Reading a Minibinder's Interface with MntR

A tyrosine on a helix of our target touches several binder residues at once, with acidic, basic and greasy side chains around it. The target is the transcriptional regulator MntR from a Bacteroidota bacterium, and the binder is a helical miniprotein of 78 residues.

Target sequence: MMPHRPTKRDLSPNMEDYLETIYLQGLEGVPAKVKHIADAMGVSKPSVTEALSVLQDRGFVRHQKYGDVELTEQGRSKASEIYHRHRLFKLFFQAILAMPEDEAEDNACKVEHLVSETAVERLEALLAFLEKTTSNGGPYRHMIQHFHRELAEKD

Starting binder: MSSSSRSAAGRRRRRILREKKALREIAARGYAEGLIDEREYEEMLQMTARARTPKHQRDLFNYFMQTFGLGPEPLALV

Backbone model:
């Protein structure tokens, strides 16, 4: 009997960054063109063209030669997941672990591509659970404040 | 490998794009919850579009939270 293995990671971290970048630029009303993607990624235009070929082969984008870059429905869904993972980890680092915003941003960038889907789902559930237990001035707020004071004392 | 080859300027530009999306979502949430009206919502979107540095975006986040009657910290959204 073959074991069933869930696999959700079809893109490398670098390809995920490209996909998210295309998504975010589309929200700015700026055409998603090779030049603009290159600027936002800090890479050469040939590198962008190669990445777009990979993403198109995987069904995440459509790119006509010399045309705008368009996300497929699958591409938009995947890019939204990548963005959500970034925001989730940044919130955890900043709000729970009390990291400065710049450090939280940097650490979120480092980990967002590498964690399992289960880890993401459980972290989201934890943050939602903590939010619920403080909705009426419950113990969560006091627990986090106490934890932050303990962190400060160890400094 | 590929993440190590990207420039600091590129990382900063992506950070700014992400924060613009986050600020738009926060403004939309405030509108959907009735904390601001449609004109205030449109003004917040215009302010978000003009925010071009991480510092400006942090100041704008604090302004939105204050307008909603919430604390300025990220925990206010948890």
């Amino acid at each position: 009997m073959m074991p069933h293995r869930p696999t959700k990671r079809d893109l490398s971290p670098n390809m995920e960054d490209y996909l998210e970048t295309i998504y975010l630029q589309g929200l700015e009303g700026v055409p998603a063109k090779v030049k603009h993607i290159a600027d936002a990624m800090g890479v050469s235009k040939p590198s962008v063209t190669e990445a777009l070929s990979v993403l198109q082969d995987r069904g995440f984008v459509r790119h006509q030669k010399y045309g705008d870059v368009e996300l497929t429905e699958q591409g938009r869904s995947k890019a939204s997941e990548i963005y959500h993972r970034h925001r989730l980890f940044k919130l955890f680092f900043q709000a729970i672990l009390a990291m400065p915003e710049d450090e939280a941003e940097d650490n979120a960038c480092k980990v967002e591509h590498l964690v399992s889907e289960t880890a993401v789902e459980r972290l989201e559930a934890l943050l939602a659970f903590l939010e619920k237990t403080t909705s009426n001035g419950g113990p969560y707020r006091h627990m986090i404040q106490h934890f932050h004071r303990e962190l400060a004392e160890k400094d | 490998m590929s993440s190590s080859s990207r420039s600091a300027a590129g990382r900063r530009r992506r950070r700014i794009l992400r924060e613009k999306k986050a600020l738009r979502e926060i403004a939309a949430r405030g509108y959907a919850e009735g904390l601001i009206d449609e004109r205030e919502y449109e003004e917040m979107l215009q302010m978000t579009a003009r925010a071009r540095t991480p510092k400006h975006q942090r100041d704008l986040f604090n302004y939105f939270m204050q307008t909603f009657g919430l604390g300025p910290e990220p925990l206010a959204l948890v």

Every structure and binding effect here comes from computation, and none from measurement.

The tyrosine is the target's Tyr83, and the binder meets it with its first helix. Every change below is made in the binder, and each mutant is compared with the running best, initially the starting design.

Take E19L. The binder's Glu19, in the first helix, forms salt bridges with the target's Arg87 and Lys90, but also lies near its like-charged Glu101 and Glu105. True or false: E19L would boost predicted affinity.

Result: False; predicted affinity falls sharply. The mutant has no reliable docked position. The salt bridges probably matter more than any relief from the neighboring acids.

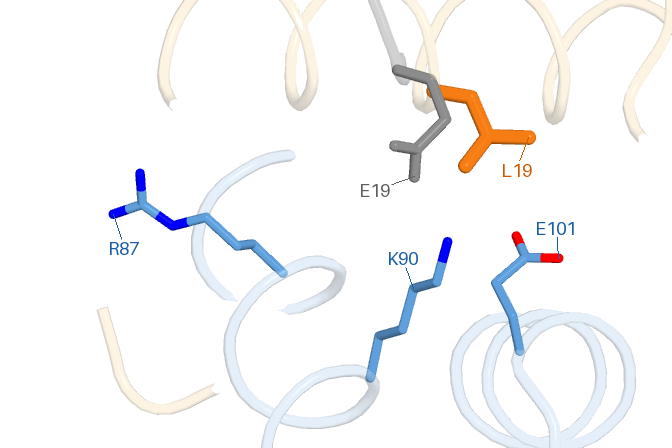
E19L beside the target's Arg87, Lys90 and Glu101, with the old side chain gray, the new one orange and target residues blue. These views use one predicted model apiece and draw its polar contacts as dashes; the text follows the consensus of the predictions, so the two can differ.

Next is R15W. The binder's Arg15, on the same helix, pairs with the target's Glu101 and Asp102, rests against Glu105 and sits near the like charge of Lys90. If we dropped this mutant from the panel, would we miss a better binder?

Result: No, it is predicted to bind about the same, and we leave the running best unchanged. Tryptophan lies against all three acids, and the binder's Leu75 picks up the target's Glu131. Broad contact, with no repulsion from Lys90, may offset the lost salt bridges.

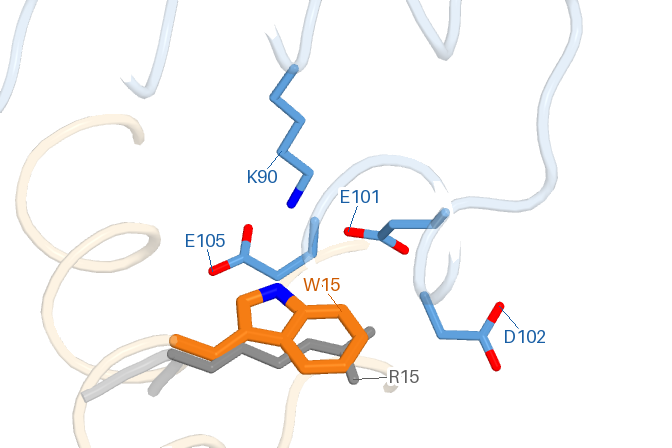
R15W with the target's Lys90, Glu101, Asp102 and Glu105.

The binder's Arg18, a turn along, bridges the target's Glu20 and Glu105 while leaning on Tyr83 and His86. Does R18H raise, lower or preserve binding?

Result: It greatly lowers predicted binding, and no convincing complex emerges. Histidine is shorter and mostly neutral, so it presumably cannot satisfy both acids.

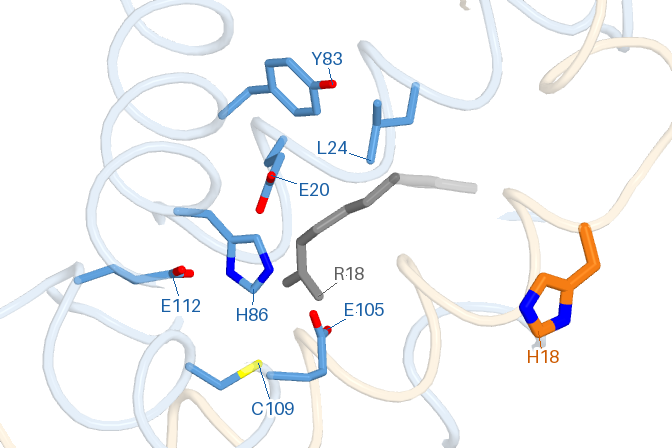
R18H overlaid on the earlier pose, amid target residues including Glu20, Tyr83, His86 and Glu105.

Return to the binder's Arg15 and its salt bridges to the target's Glu101 and Asp102. Following R15N, how does the binder compare with the running best?

Result: It is predicted to bind worse. Asparagine touches only the target's Glu105. It seems to offer neither arginine's charge nor tryptophan's compensating surface.

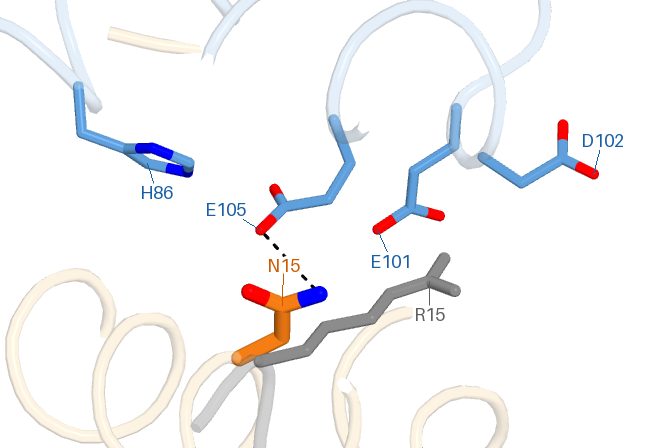
R15N with the target's His86, Glu101, Asp102 and Glu105.

The binder's Arg24, farther along the first helix, makes a salt bridge with the target's Glu28. Would the R24E mutant bind less well than the running best?

Result: Yes, less well in the prediction. The new glutamate has no lasting target contact, probably because acid now faces acid. The binder's Leu17 also loses the target's Glu28, although its Lys20 settles against that residue and its Leu75 reaches the target's Glu131.

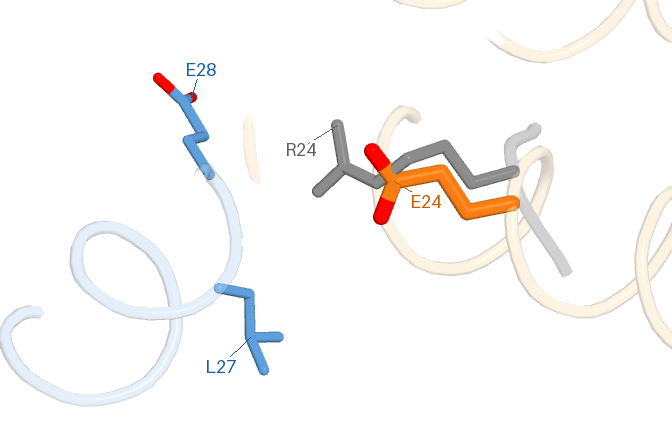
R24E with the target's Leu27 and Glu28.

Now combine G10P, E19L, R58I and L75T. The binder's Gly10 grazes the target from Asp39 to Gly42, and Glu19 pairs with the target's Arg87 and Lys90. Arg58, in the binder's third helix, pairs with the target's Glu101, while Leu75, in the binder's tail, brushes the target's Ala95 and Ile96. True or false: this set would cost some binding.

Result: True; much of the predicted binding is lost, and the docking is uncertain. E19L does that alone, so we cannot judge the others, though proline generally disrupts a helix.

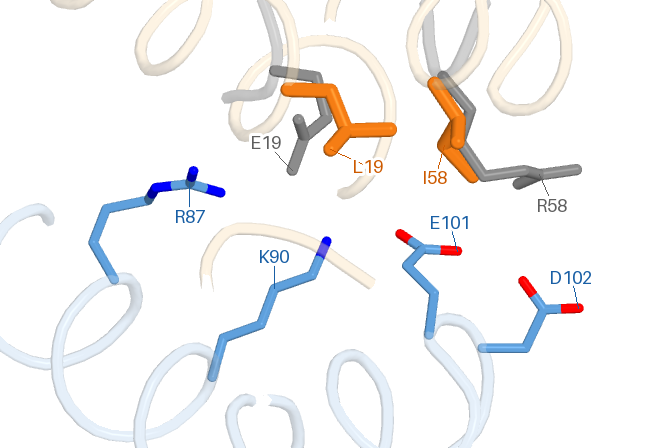
E19L and R58I overlaid on the earlier pose, with the target's Arg87, Lys90, Glu101 and Asp102.

Consider R14Q, R15E, K21R and R24E, all in the first helix. The binder's Arg14 hydrogen-bonds to the backbone of the target's Ala40 and touches Met41. The binder's Lys21 hydrogen-bonds to the target's Tyr23 and lies against Leu24, Leu27 and Tyr83. Arg15 and Arg24 pair with target acids, as before. True or false: these changes would boost affinity.

Result: False; computed affinity drops steeply, with no dependable binding position. Reversing charges opposite target acids is a plausible cause, but this mutant cannot apportion the loss.

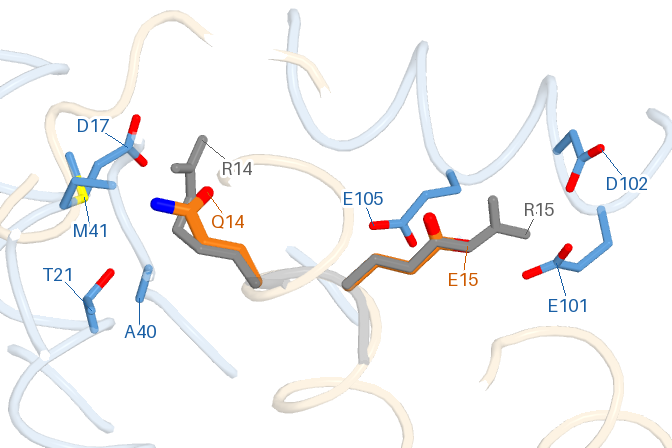
R14Q and R15E overlaid on the earlier pose, near target residues including Ala40, Met41, Glu101 and Asp102.

The next mutant carries S5E, K20F, A22Q and E25T, again in the first helix. The binder's Ser5 has no regular partner, and its Lys20 pairs with the target's Glu28. The binder's Ala22 backbone and Glu25 both hydrogen-bond to the target's Tyr83. Would skipping this mutant mean missing a better binder?

Result: No; predicted binding declines severely, and no trustworthy complex forms. Disturbing the fit around the tyrosine could be responsible, but no change is isolated.

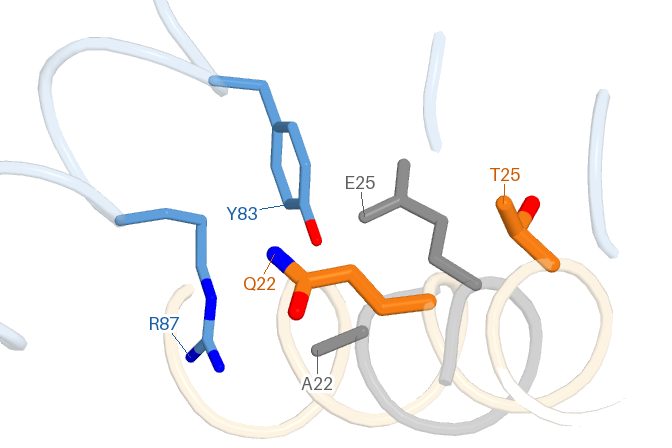
A22Q and E25T overlaid on the earlier pose, with the target's Tyr83 and Arg87.

Take S2P, R18I, L75K and V78I together. The binder's Ser2 makes no steady contact, and its Arg18 bridges the target's Glu20 and Glu105. In the binder's tail, Leu75 skims the target's Ala95 and Ile96, and Val78 rests on the target's Leu91. Does this set raise, lower or preserve binding?

Result: It lowers modelled binding drastically, leaving the placement unresolved. Given the histidine mutant, losing Arg18 is the leading suspect, though the other changes may contribute.

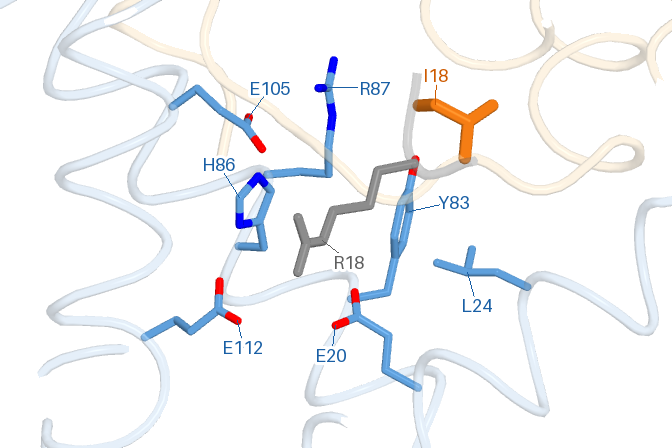
R18I overlaid on the earlier pose, amid target residues including Glu20, Tyr83, His86 and Glu105.

R18M puts a long, flexible, neutral side chain where the binder's arginine meets the target's Glu20, Glu105, Tyr83 and His86. How does this mutant compare with the running best?

Result: It is predicted to bind far worse, again without a credible docking. Length alone appears insufficient; this position probably needs positive charge as well as reach.

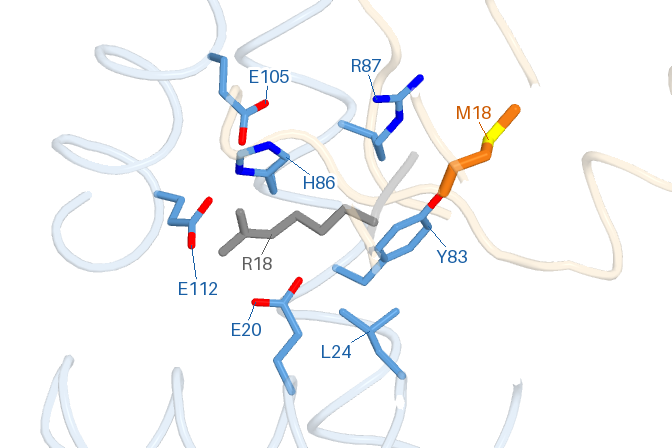
R18M overlaid on the earlier pose, amid target residues including Glu20, Tyr83, His86 and Glu105.

Now take R15E alone, replacing the binder arginine that faces the target's Glu101, Asp102 and Glu105. Would this mutant bind less well than the running best?

Result: Yes, far less well by prediction, with no well-defined complex. A patch that accepts neutral tryptophan apparently repels another acid.

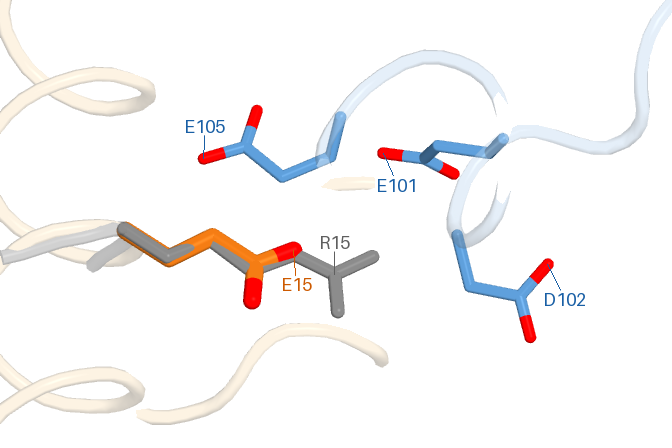
R15E with the target's Glu101, Asp102 and Glu105.

The binder's Arg13, in the first helix, lies against the target's Ala40 without making a salt bridge. True or false: R13L would cost some binding.

Result: False; it gains predicted binding and becomes the running best. Leucine keeps the Ala40 contact. The binder's Lys20 and Leu75 gain packing with the target's Glu28 and Leu130, respectively, while the binder's Lys21 loses its hydrogen bond to the target's Tyr23. A greasy, helix-friendly residue may suit alanine better than an unpaired charge does.

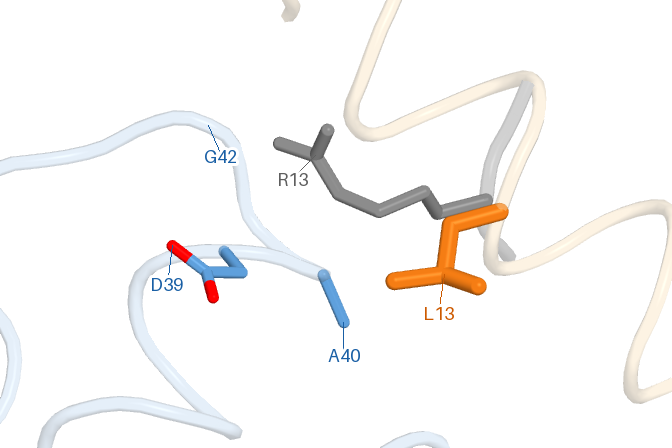
R13L with the target's Asp39, Ala40 and Gly42.

On that background, add R14L, R15K, I26W and V78Y. The binder's Arg14 holds the target's Ala40 and Met41, and its Arg15 pairs with the target's Glu101 and Asp102. The binder's Ile26 grazes the target's Arg87, and its Val78 touches the target's Leu91. True or false: this set would boost affinity.

Result: False; predicted affinity goes down, and the set is not kept. Lys15 preserves the salt bridges, but Leu14 loses the backbone hydrogen bond, Trp26 finds no steady partner, and Tyr78 merely brushes the target's Ala95. Those losses may outweigh new contacts from the binder's Arg6 to the target's Met41, and from its Arg18 to the target's His86 and Glu112.

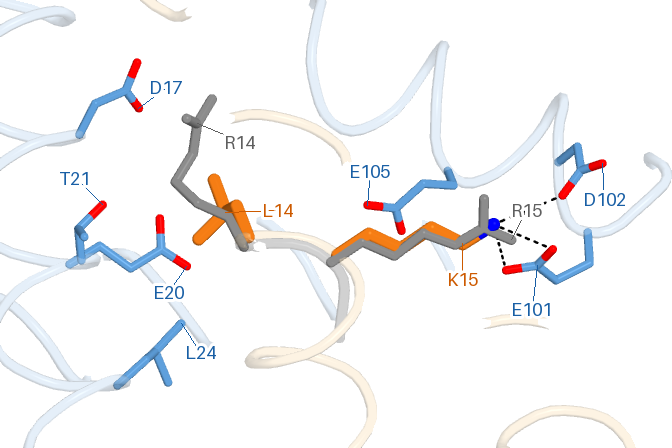
R15K and R14L near target residues including Glu20, Leu24, Glu101 and Asp102.

Next come R15W, E40Q, T48V and F61R. The binder's Arg15 faces the familiar acidic patch. Its Glu40 and Thr48, in the second helix, and Phe61, in the third, have no steady target contact. If we dropped this mutant, would we miss a better binder?

Result: Yes; it is predicted to bind better, and all four changes join R13L in the running best. Tryptophan again covers the target's Glu101, Asp102 and Glu105, the other new residues stay clear of the target, and the binder's Arg58 loses a salt bridge to the target's Asp102. R15W alone was neutral on the earlier background, so the contacts do not explain this gain.

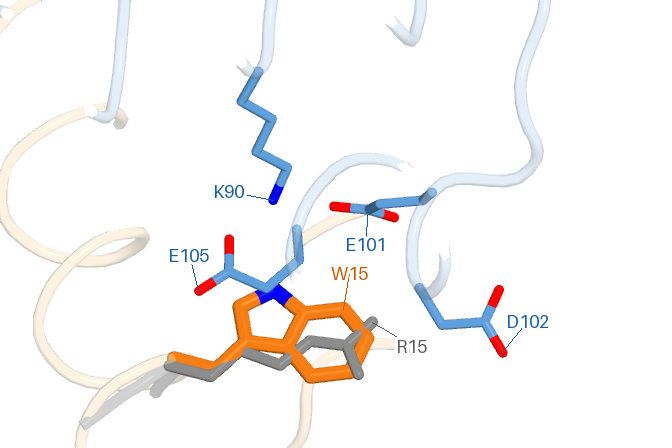
R15W with the target's Lys90, Glu101, Asp102 and Glu105.

The binder's terminal Val78 now only grazes the target's Arg87. Does V78L raise, lower or preserve binding?

Result: It roughly preserves predicted binding and is not carried forward. Leucine reaches the target's Leu91, Leu127 and Glu131, but contacts from a possibly mobile tail may be worth little.

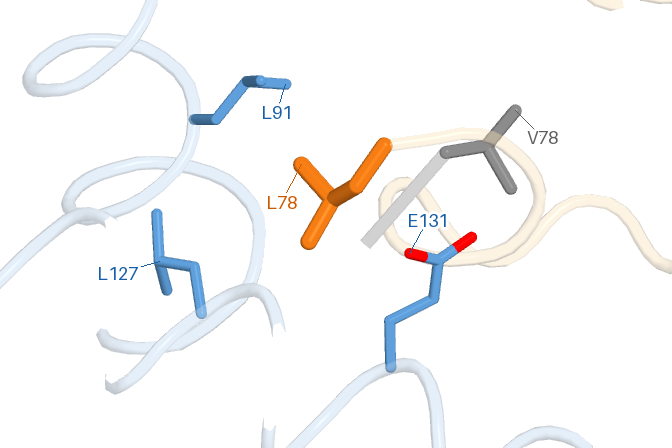
V78L with the target's Leu91, Leu127 and Glu131.

The binder's Lys20, in the first helix, lies against the target's Glu28 and forms a salt bridge with it. Following K20A, how does the binder compare with the running best?

Result: It is predicted to bind comparably, so lysine stays. Alanine scarcely reaches Glu28, while the binder's Leu77 gains the target's Leu91. The salt bridge may be dispensable because the binder's Arg24 also serves that acid.

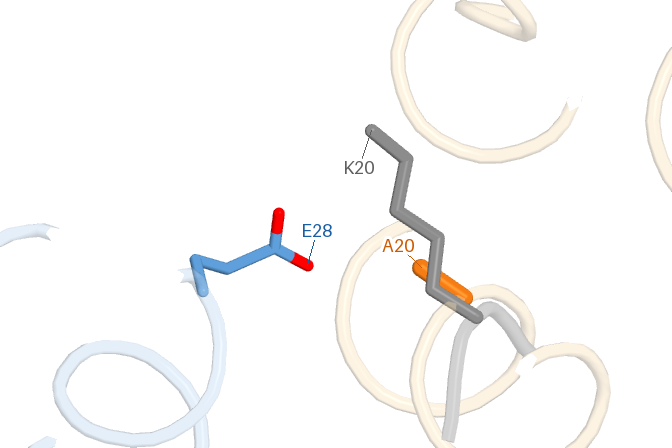
K20A with the target's Glu28.

The overall best therefore carries R13L, R15W, E40Q, T48V and F61R. It has a confidently modelled interface and is predicted to bind far better than the starting design.

Final binder: MSSSSRSAAGRRLRWILREKKALREIAARGYAEGLIDERQYEEMLQMVARARTPKHQRDLRNYFMQTFGLGPEPLALV

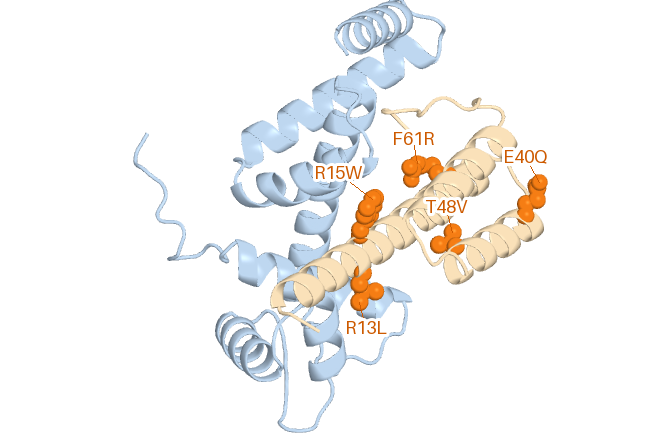
The whole final complex, with the target pale blue, the binder pale orange and side chains that differ from the start as orange spheres.

So what does this target want? The predictions favor a first helix with matched charges: Arg18 between the target's Glu20 and Glu105, Glu19 facing the target's Lys90, and Arg24 facing the target's Glu28. They favor leucine at binder position 13 against the target's Ala40, and arginine or tryptophan at position 15 over the acidic patch. The final model also keeps the binder's Arg14 bonded to the target's backbone, and its Lys21 and Ala22 against the target's Tyr83, though none of these is tested alone. Binder positions 20 and 78 appear more forgiving. The predictions argue against acids at 15 or 24, a short neutral side chain such as asparagine at 15, and removing the charge at 18 or 19.